# Nanobody variants against a Triticeae A/B barrel protein

The target is a stress-response A/B barrel domain-containing protein from Triticeae.

Target sequence: MAEFKHLCMAKFKEGVVVEDIIQELTKLAAELDTVKYFGWGKDVLNQEALTQGFTHVFVMTFASAEDLAACMGHEKHTAFAATFMAALDKVVVMDFPLVFVKPAPPLA

Starting nanobody binder, numbered sequentially rather than by an antibody scheme: QLQLVESGGGLVQAGGSLRLSCTASGSISAAGWFRQGPGKEREFVAYINSSSGGTAYADSVKGRFTISRDNAKNTLYLQMNSLKSEDTAVYYCAALAGNPSNNVVWGKGTRVTVSS

In silico complex, binder last:
Amino acid sequence: MAEFKHLCMAKFKEGVVVEDIIQELTKLAAELDTVKYFGWGKDVLNQEALTQGFTHVFVMTFASAEDLAACMGHEKHTAFAATFMAALDKVVVMDFPLVFVKPAPPLA
Amino acid sequence: QLQLVESGGGLVQAGGSLRLSCTASGSISAAGWFRQGPGKEREFVAYINSSSGGTAYADSVKGRFTISRDNAKNTLYLQMNSLKSEDTAVYYCAALAGNPSNNVVWGKGTRVTVSS
Repeated sequence: MAEFKHLCMAKFKEGVVVEDIIQELTKLAAELDTVKYFGWGKDVLNQEALTQGFTHVFVMTFASAEDLAACMGHEKHTAFAATFMAALDKVVVMDFPLVFVKPAPPLA
Repeated sequence: QLQLVESGGGLVQAGGSLRLSCTASGSISAAGWFRQGPGKEREFVAYINSSSGGTAYADSVKGRFTISRDNAKNTLYLQMNSLKSEDTAVYYCAALAGNPSNNVVWGKGTRVTVSS
């Protein structure tokens, strides 16, 4: 089965110390056995028409849909999600099986 | 624009119970209750995940408070049992608005006072 991703794009409230939130989420990801990989990034494009005001992306990777569901229902994750929500202006969340397809090189 | 209205607050004796309601003007997904006591910063109380139905509680309220929701009525509830003076606060609901806005929206709060 494909790897499963939990992707979150965020715009934080003015005055939020995002570094503290990232540290807490990093600690959570390390504590949750279902999280295979956690990464994050801050937008460097700086073109609001394209980013629509979102500034940060957070991605958790799971070995299966079952692991993703267990993480999302885990008490520690749910408690963090509450803290996270309180820090946000807006957010987009997507859960999806990663399909990675590299096209074959064209025949010359 | 999504709006949230809390109700059900009031004066209650220690050991008593209250049920708070948060009625949304439209569809909501993830939602939670927060509170701010006198001279304190706002703190997390209870949260319910939109799709999984998973819940989480602050340690100080576990076993005493229960969060639930009625999606047909766009209403979030907080059942508060075995109330203590430490539970005195203004209680706020917050929710993630459904598509397309994706905004986090807050209510104006309802006051709960627990007398000894």

All structures and binding effects here are computed, and only experiments could confirm them.

1. Q: The starting binder is the first reference. What do Ala94→Tyr and Asn102→Gly do to it? A: They are predicted to weaken binding, so the reference stays. Binder Ala94 only grazes target Met85, while Asn102 makes a backbone-to-backbone hydrogen bond with target Val91. Glycine could still make that bond, but the variant has no reliably modelled position on the target, leaving the cause unclear.

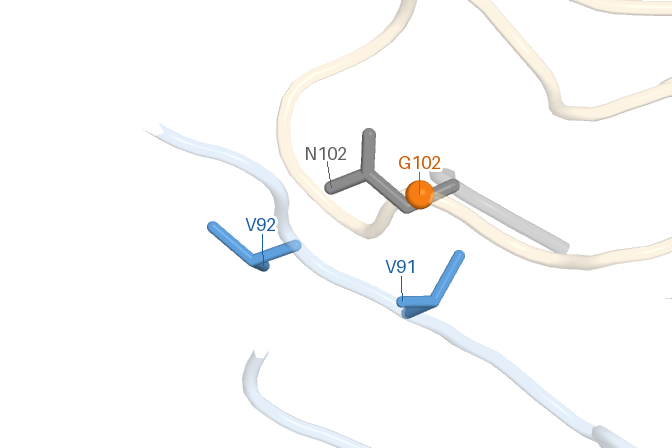
Asn102→Gly beside target Val91 and Val92, with the old residue gray, the new one orange and the target blue. Each close-up shows one of several predicted models, with close polar atoms joined by dashes; the discussion ignores those that don't recur across predictions.

2. Q: How does a variant with Ala56→Tyr, Asn102→Gly and Asn103→Leu compare? A: Predicted affinity falls sharply, and none is kept. In the reference, Ala56 rests against the target's helical Thr78 and Ala79, and Asn103 brushes target Asp89 and Lys90. Tyrosine may be too large for the alanine's place, although the new contacts are uncertain.

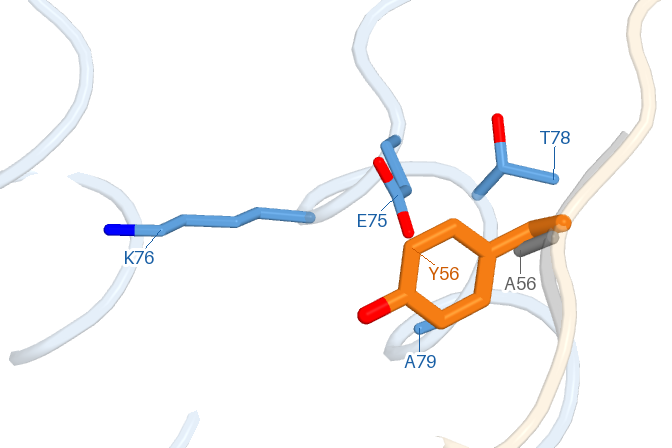
Ala56→Tyr, overlaid on the reference pose, near target Glu75, Thr78 and Ala79.

3. Q: What if Ala56→Tyr and Asn102→Gly come with Ala30→Ile and Asn103→Arg? A: This variant is expected to be a weaker binder and is set aside. Binder Ala30 lies just within reach of target Met85. In principle, isoleucine could extend that contact and arginine could pair with target Asp89, but no dependable structure supports either idea.

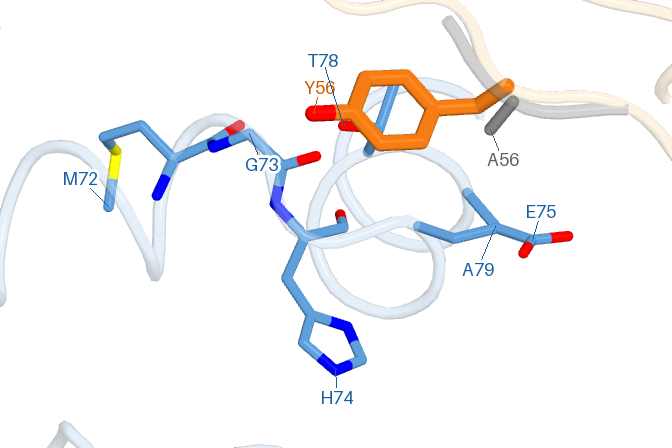
Ala56→Tyr, overlaid on the reference pose, with target Met72, Glu75, Thr78 and Ala79.

4. Q: What follows from Ala30→Ile, Asn103→Arg and Val104→Ile? A: Predicted affinity falls, leaving the reference unchanged. Binder Val104 nestles against target Met85 and Leu88 while its backbone bonds to that of target Asp89. Even one extra carbon might disturb this fit, but the variant's placement is uncertain and the other replacements could be responsible.

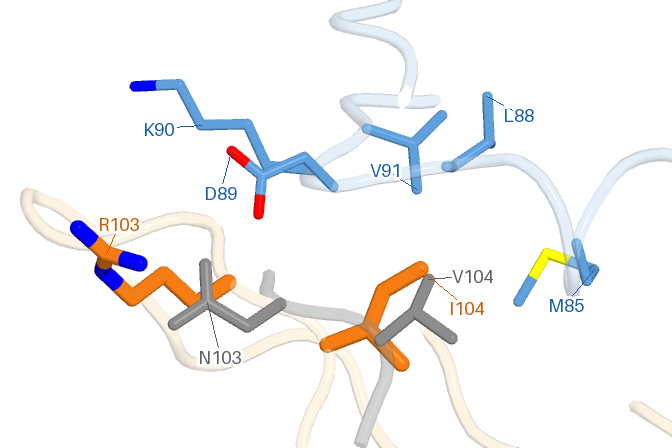
Val104→Ile and Asn103→Arg beside target Met85, Leu88, Asp89 and Lys90.

5. Q: How do Tyr47→Val, Ala95→Tyr and Asn102→Gly fare? A: They are predicted to weaken binding greatly and are dropped. Binder Tyr47 spreads across target Thr78, Ala81, Ala82 and Met85, whereas Ala95 hardly reaches that methionine. Valine probably cannot cover the helix as a ring does, an inference from the reference alone because the new complex is unresolved.

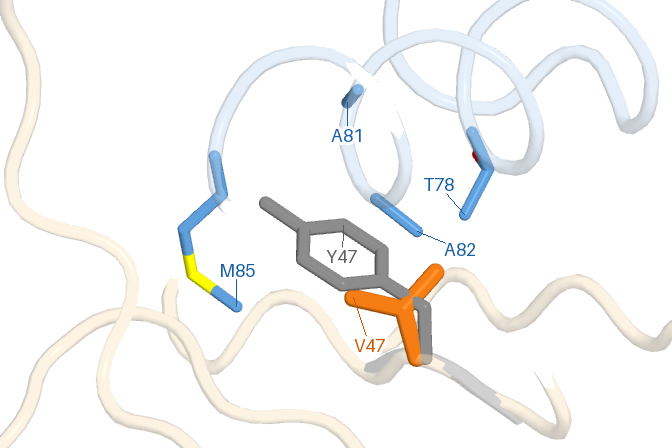
Tyr47→Val, overlaid on the reference pose, against target Thr78, Ala81, Ala82 and Met85.

6. Q: What is the effect of Ala56→Met, Ser101→Tyr, Asn102→Thr and Val104→His? A: A much weaker binder is expected, so the reference holds. Binder Ser101 only skims target Lys90, but Ala56 and Val104 sit directly against the target. Methionine may crowd the helix, and polar histidine may suit target Met85 and Leu88 poorly. No trustworthy model is available to separate these possibilities.

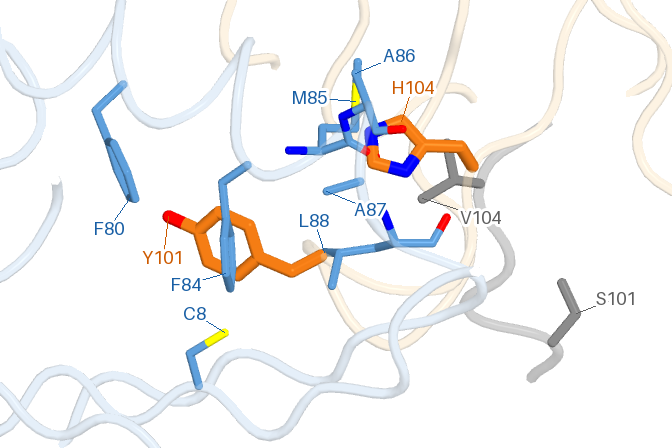
Ser101→Tyr and Val104→His, overlaid on the reference pose, near target Phe84, Met85 and Leu88.

7. Q: Where does a variant with Tyr47→Val, Ala94→Tyr, Asn103→Tyr and Val104→Tyr stand? A: Its predicted affinity falls far below that of the reference, which is retained. The binder loses the ring covering the target helix and gains a bulky one where Val104 meets target Met85 and Leu88. Either could be costly, though the resulting geometry is unknown.

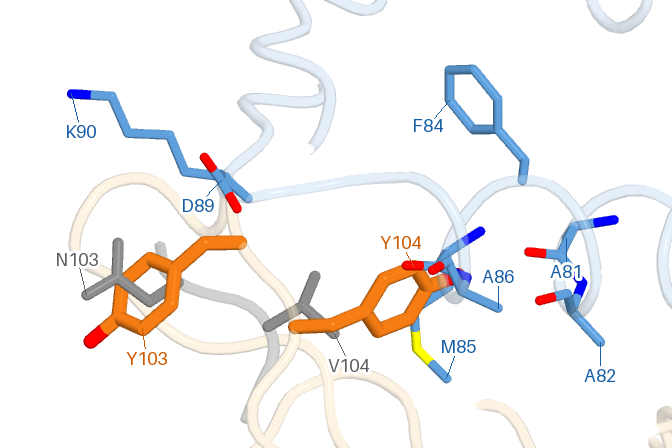
Val104→Tyr and Asn103→Tyr, overlaid on the reference pose, near target Met85, Asp89 and Lys90.

8. Q: What happens with Tyr47→Phe, Ser51→Arg and Ser52→Thr? A: Predicted affinity rises, and this variant becomes the reference. Neither binder serine has a steady partner, but Arg51 forms a salt bridge with target Asp95, and Thr52, with its added methyl group, leans on target Met72. Phe47 still covers target Ala81, Ala82 and Met85, though not Thr78, and binder Phe34 loses its contact with Met85. The new interactions plausibly outweigh these losses, but no replacement can be credited alone.

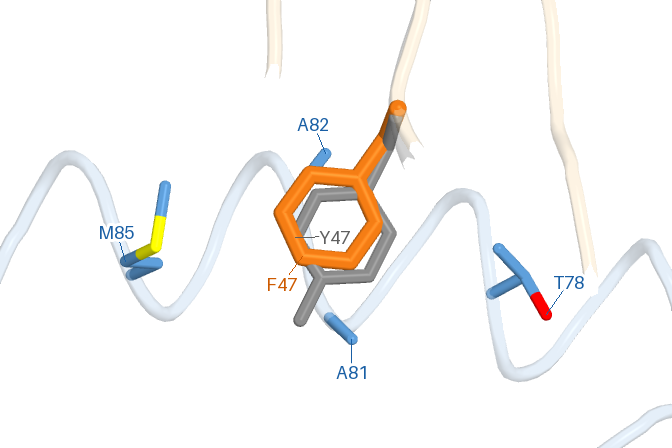
Tyr47→Phe against target Thr78, Ala81, Ala82 and Met85.

9. Q: How does this reference respond to Ala31→Gly, Gly54→Ile and Thr55→Val? A: Binding is predicted to weaken severely, and all three are discarded. The original residues make only glancing contacts, Ala31 with target Met85, Gly54 with target Thr78, and Thr55 with target Glu75 and Thr78. These explain little, and the variant cannot be placed reliably. Exchanging glycines may alter the shapes of the binder's loops.

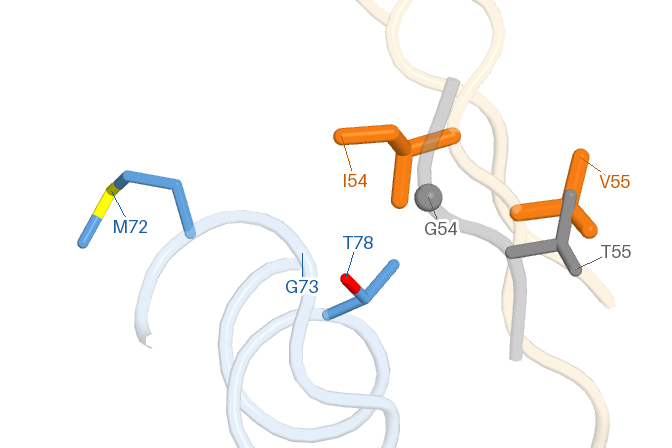
Gly54→Ile and Thr55→Val near target Met72, Gly73 and Thr78.

10. Q: What about Ala31→Phe, Thr52→Met and Asn102→Leu? A: The variant is expected to be a far weaker binder and is not adopted. In the reference, Thr52 contacts target Met72, and Asn102 lies against target Val92 while bonding to the Val91 backbone. The larger hydrophobic side chains may not fit, although their positions cannot be established.

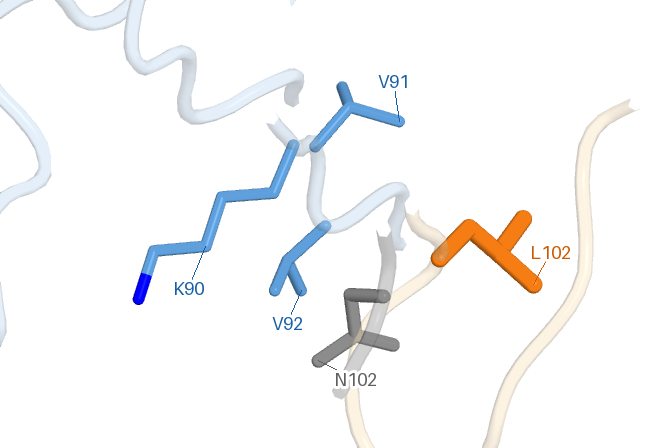
Asn102→Leu beside target Lys90, Val91 and Val92.

11. Q: What do Phe47→Ile, Thr52→Ala and Asn102→Thr bring? A: Predicted affinity falls, so the reference stands. Binder Ile47 reaches target Thr78, Ala81 and Ala82 but loses Met85. Ala52 gives up target Met72 and merely brushes Ala69 and Gly73, while Thr102 keeps the backbone bond to target Val91 but loses Val92. Binder Asn49 regains a hydrogen bond to the target's Met72 backbone, apparently too little to offset the reduced nonpolar packing.

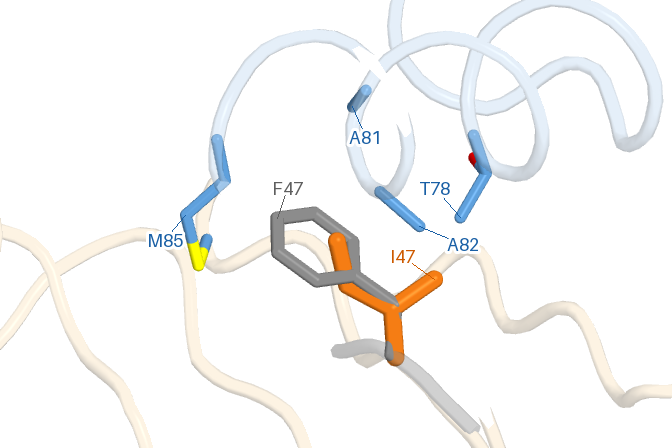
Phe47→Ile against target Thr78, Ala81, Ala82 and Met85.

12. Q: How does the combination of Phe47→Tyr, Asn102→Gly and Val104→Ile compare? A: It is predicted to weaken binding by a wide margin and is left behind. Tyrosine already fits the target helix in the starting design, which directs suspicion toward the binder segment running along target Asp89 to Val92. Isoleucine might disrupt the backbone pairing there, but the model is too uncertain to show it.

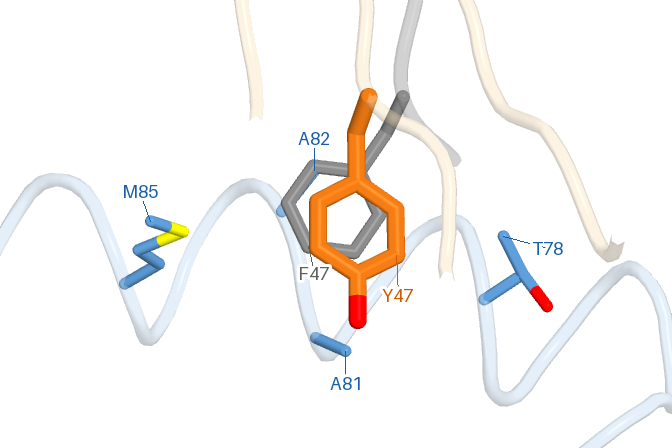
Phe47→Tyr beside target Thr78, Ala81, Ala82 and Met85.

13. Q: What results from Thr55→His and Ala94→Tyr? A: The pair is predicted to strengthen binding, and both enter the reference. Where alanine scarcely reaches target Met85, binder Tyr94 presses against Met85 and Ala86 and hydrogen-bonds to the Ala82 backbone. Binder Ala30 and Phe44 also gain contact with target Met85 and Thr83, respectively, while Phe47 loses target Ala81. His55 only grazes target Thr78, so the tyrosine's ring and hydroxyl offer a plausible explanation, though it is not tested alone. Variants 1 and 7 show that Tyr94 does not guarantee a gain.

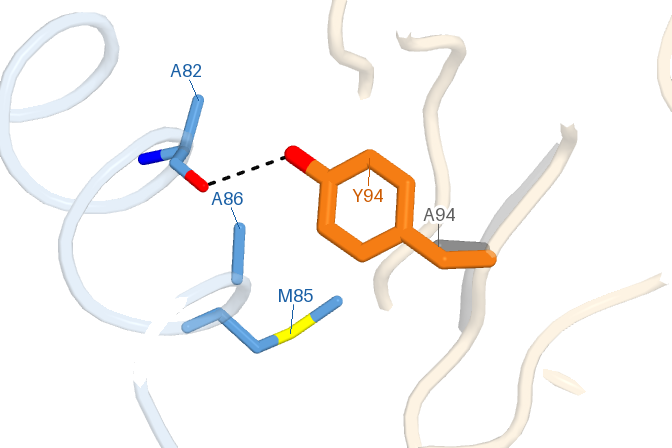
Ala94→Tyr with target Ala82, Met85 and Ala86.

14. Q: What changes with Gly54→Ser, Ala56→Ile and Tyr94→Ala? A: Predicted affinity falls steeply, and the reference is kept. Binder Ala94 cannot supply tyrosine's hydrogen bond or packing, and Ser54 finds no lasting partner. Binder Ala30, Phe44 and Thr52 lose target Met85, Thr83 and Met72, respectively. Ile56 adds contact with target Glu75, and Arg51 recovers its salt bridge to target Asp95, but these seem poor compensation for the packing lost along the helix.

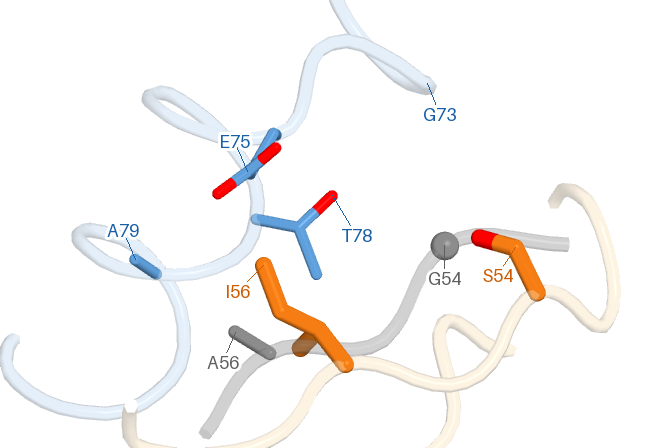
Ala56→Ile and Gly54→Ser near target Gly73, Glu75, Thr78 and Ala79.

15. Q: How do Ala30→Leu, Phe47→Tyr, His55→Thr and Tyr94→Ala perform together? A: They are expected to give a much weaker binder, and none carries forward. The variant removes Tyr94's hold on target Ala82, Met85 and Ala86, and puts leucine where Ala30 already meets Met85. Lost packing and crowding are both plausible, but no credible arrangement emerges to confirm them.

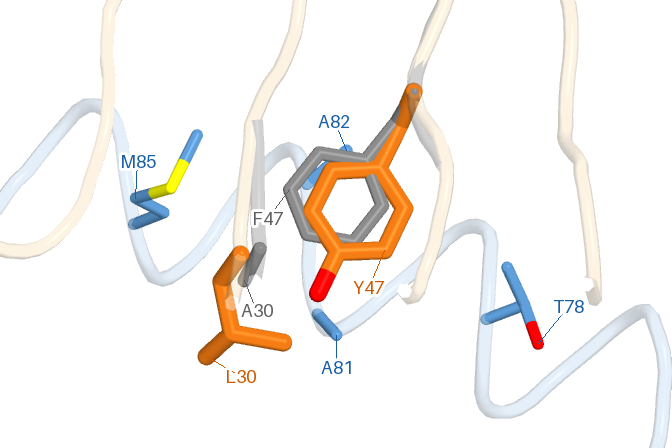
Phe47→Tyr and Ala30→Leu with target Thr78, Ala81, Ala82 and Met85.

16. Q: What is the outcome of Ser29→Val, Phe47→Tyr, Asn99→Asp and Asn102→Gly? A: Predicted affinity rises, making this variant the reference. Binder Tyr47 adds target Ala81 to the Thr78, Ala82 and Met85 covered by phenylalanine. Gly102 preserves the bond to target Val91, which needs no side chain. Binder positions 29 and 99 have no consistent target contact before or after, so the contacts explain the gain only partly. Tyr47 and Gly102 also occur in variant 12, which casts suspicion on its Ile104, although the backgrounds differ.

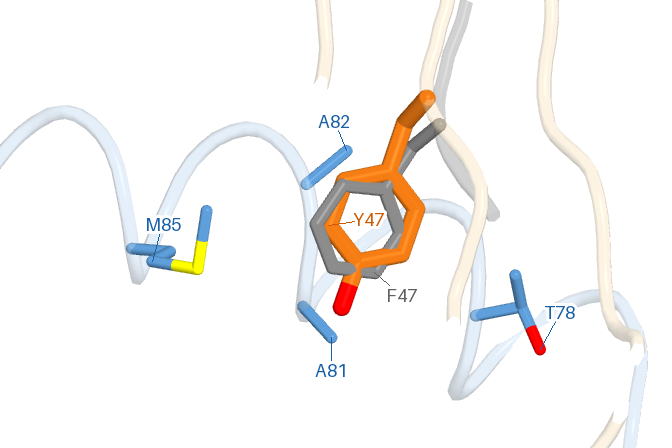
Phe47→Tyr facing target Thr78, Ala81, Ala82 and Met85.

Variant 16 is the best design overall and is expected to be a much stronger binder than the start, with a confidently modelled interface. It carries Ser29→Val, Ser51→Arg, Ser52→Thr, Thr55→His, Ala94→Tyr, Asn99→Asp and Asn102→Gly, with tyrosine back at position 47.

Final sequence: QLQLVESGGGLVQAGGSLRLSCTASGSIVAAGWFRQGPGKEREFVAYINSRTGGHAYADSVKGRFTISRDNAKNTLYLQMNSLKSEDTAVYYCYALAGDPSGNVVWGKGTRVTVSS

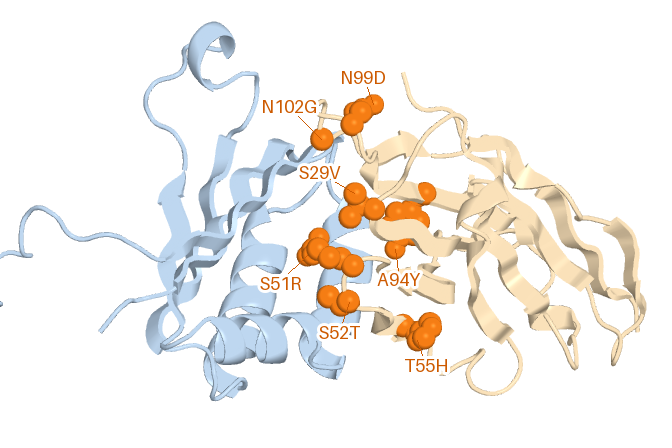
The whole final complex, with the target pale blue, the binder pale orange and side chains that differ from the start as orange spheres.

Against this target, the predictions favor aromatic and other nonpolar side chains covering the helix from Thr78 to Ala86, especially around Met85. Binder position 47 suits tyrosine or phenylalanine, and tyrosine at 94 combines packing with a hydrogen bond to the target backbone. Binder Phe34, Phe44, Leu96 and Trp106 complete this surface, with small alanines at 30 and 56 and threonine at 52 against target Met72.

They also favor backbone pairing with the target's strand, from binder 104 to Asp89 and from binder 102 to Val91. Valine is the preferred residue at 104, while 102 accepts asparagine or glycine. Charge pairing seems less central: binder Arg51's salt bridge is absent from the final model, and binder Arg42 remains near the like-charged target Lys13.

The predictions argue against valine or isoleucine at binder position 47, returning 94 to alanine, enlarging 30, 56 or 104, and the replacements tried at 31, 54 and 103. Each of these comes with other changes, so the cautions reflect patterns across variants rather than isolated effects.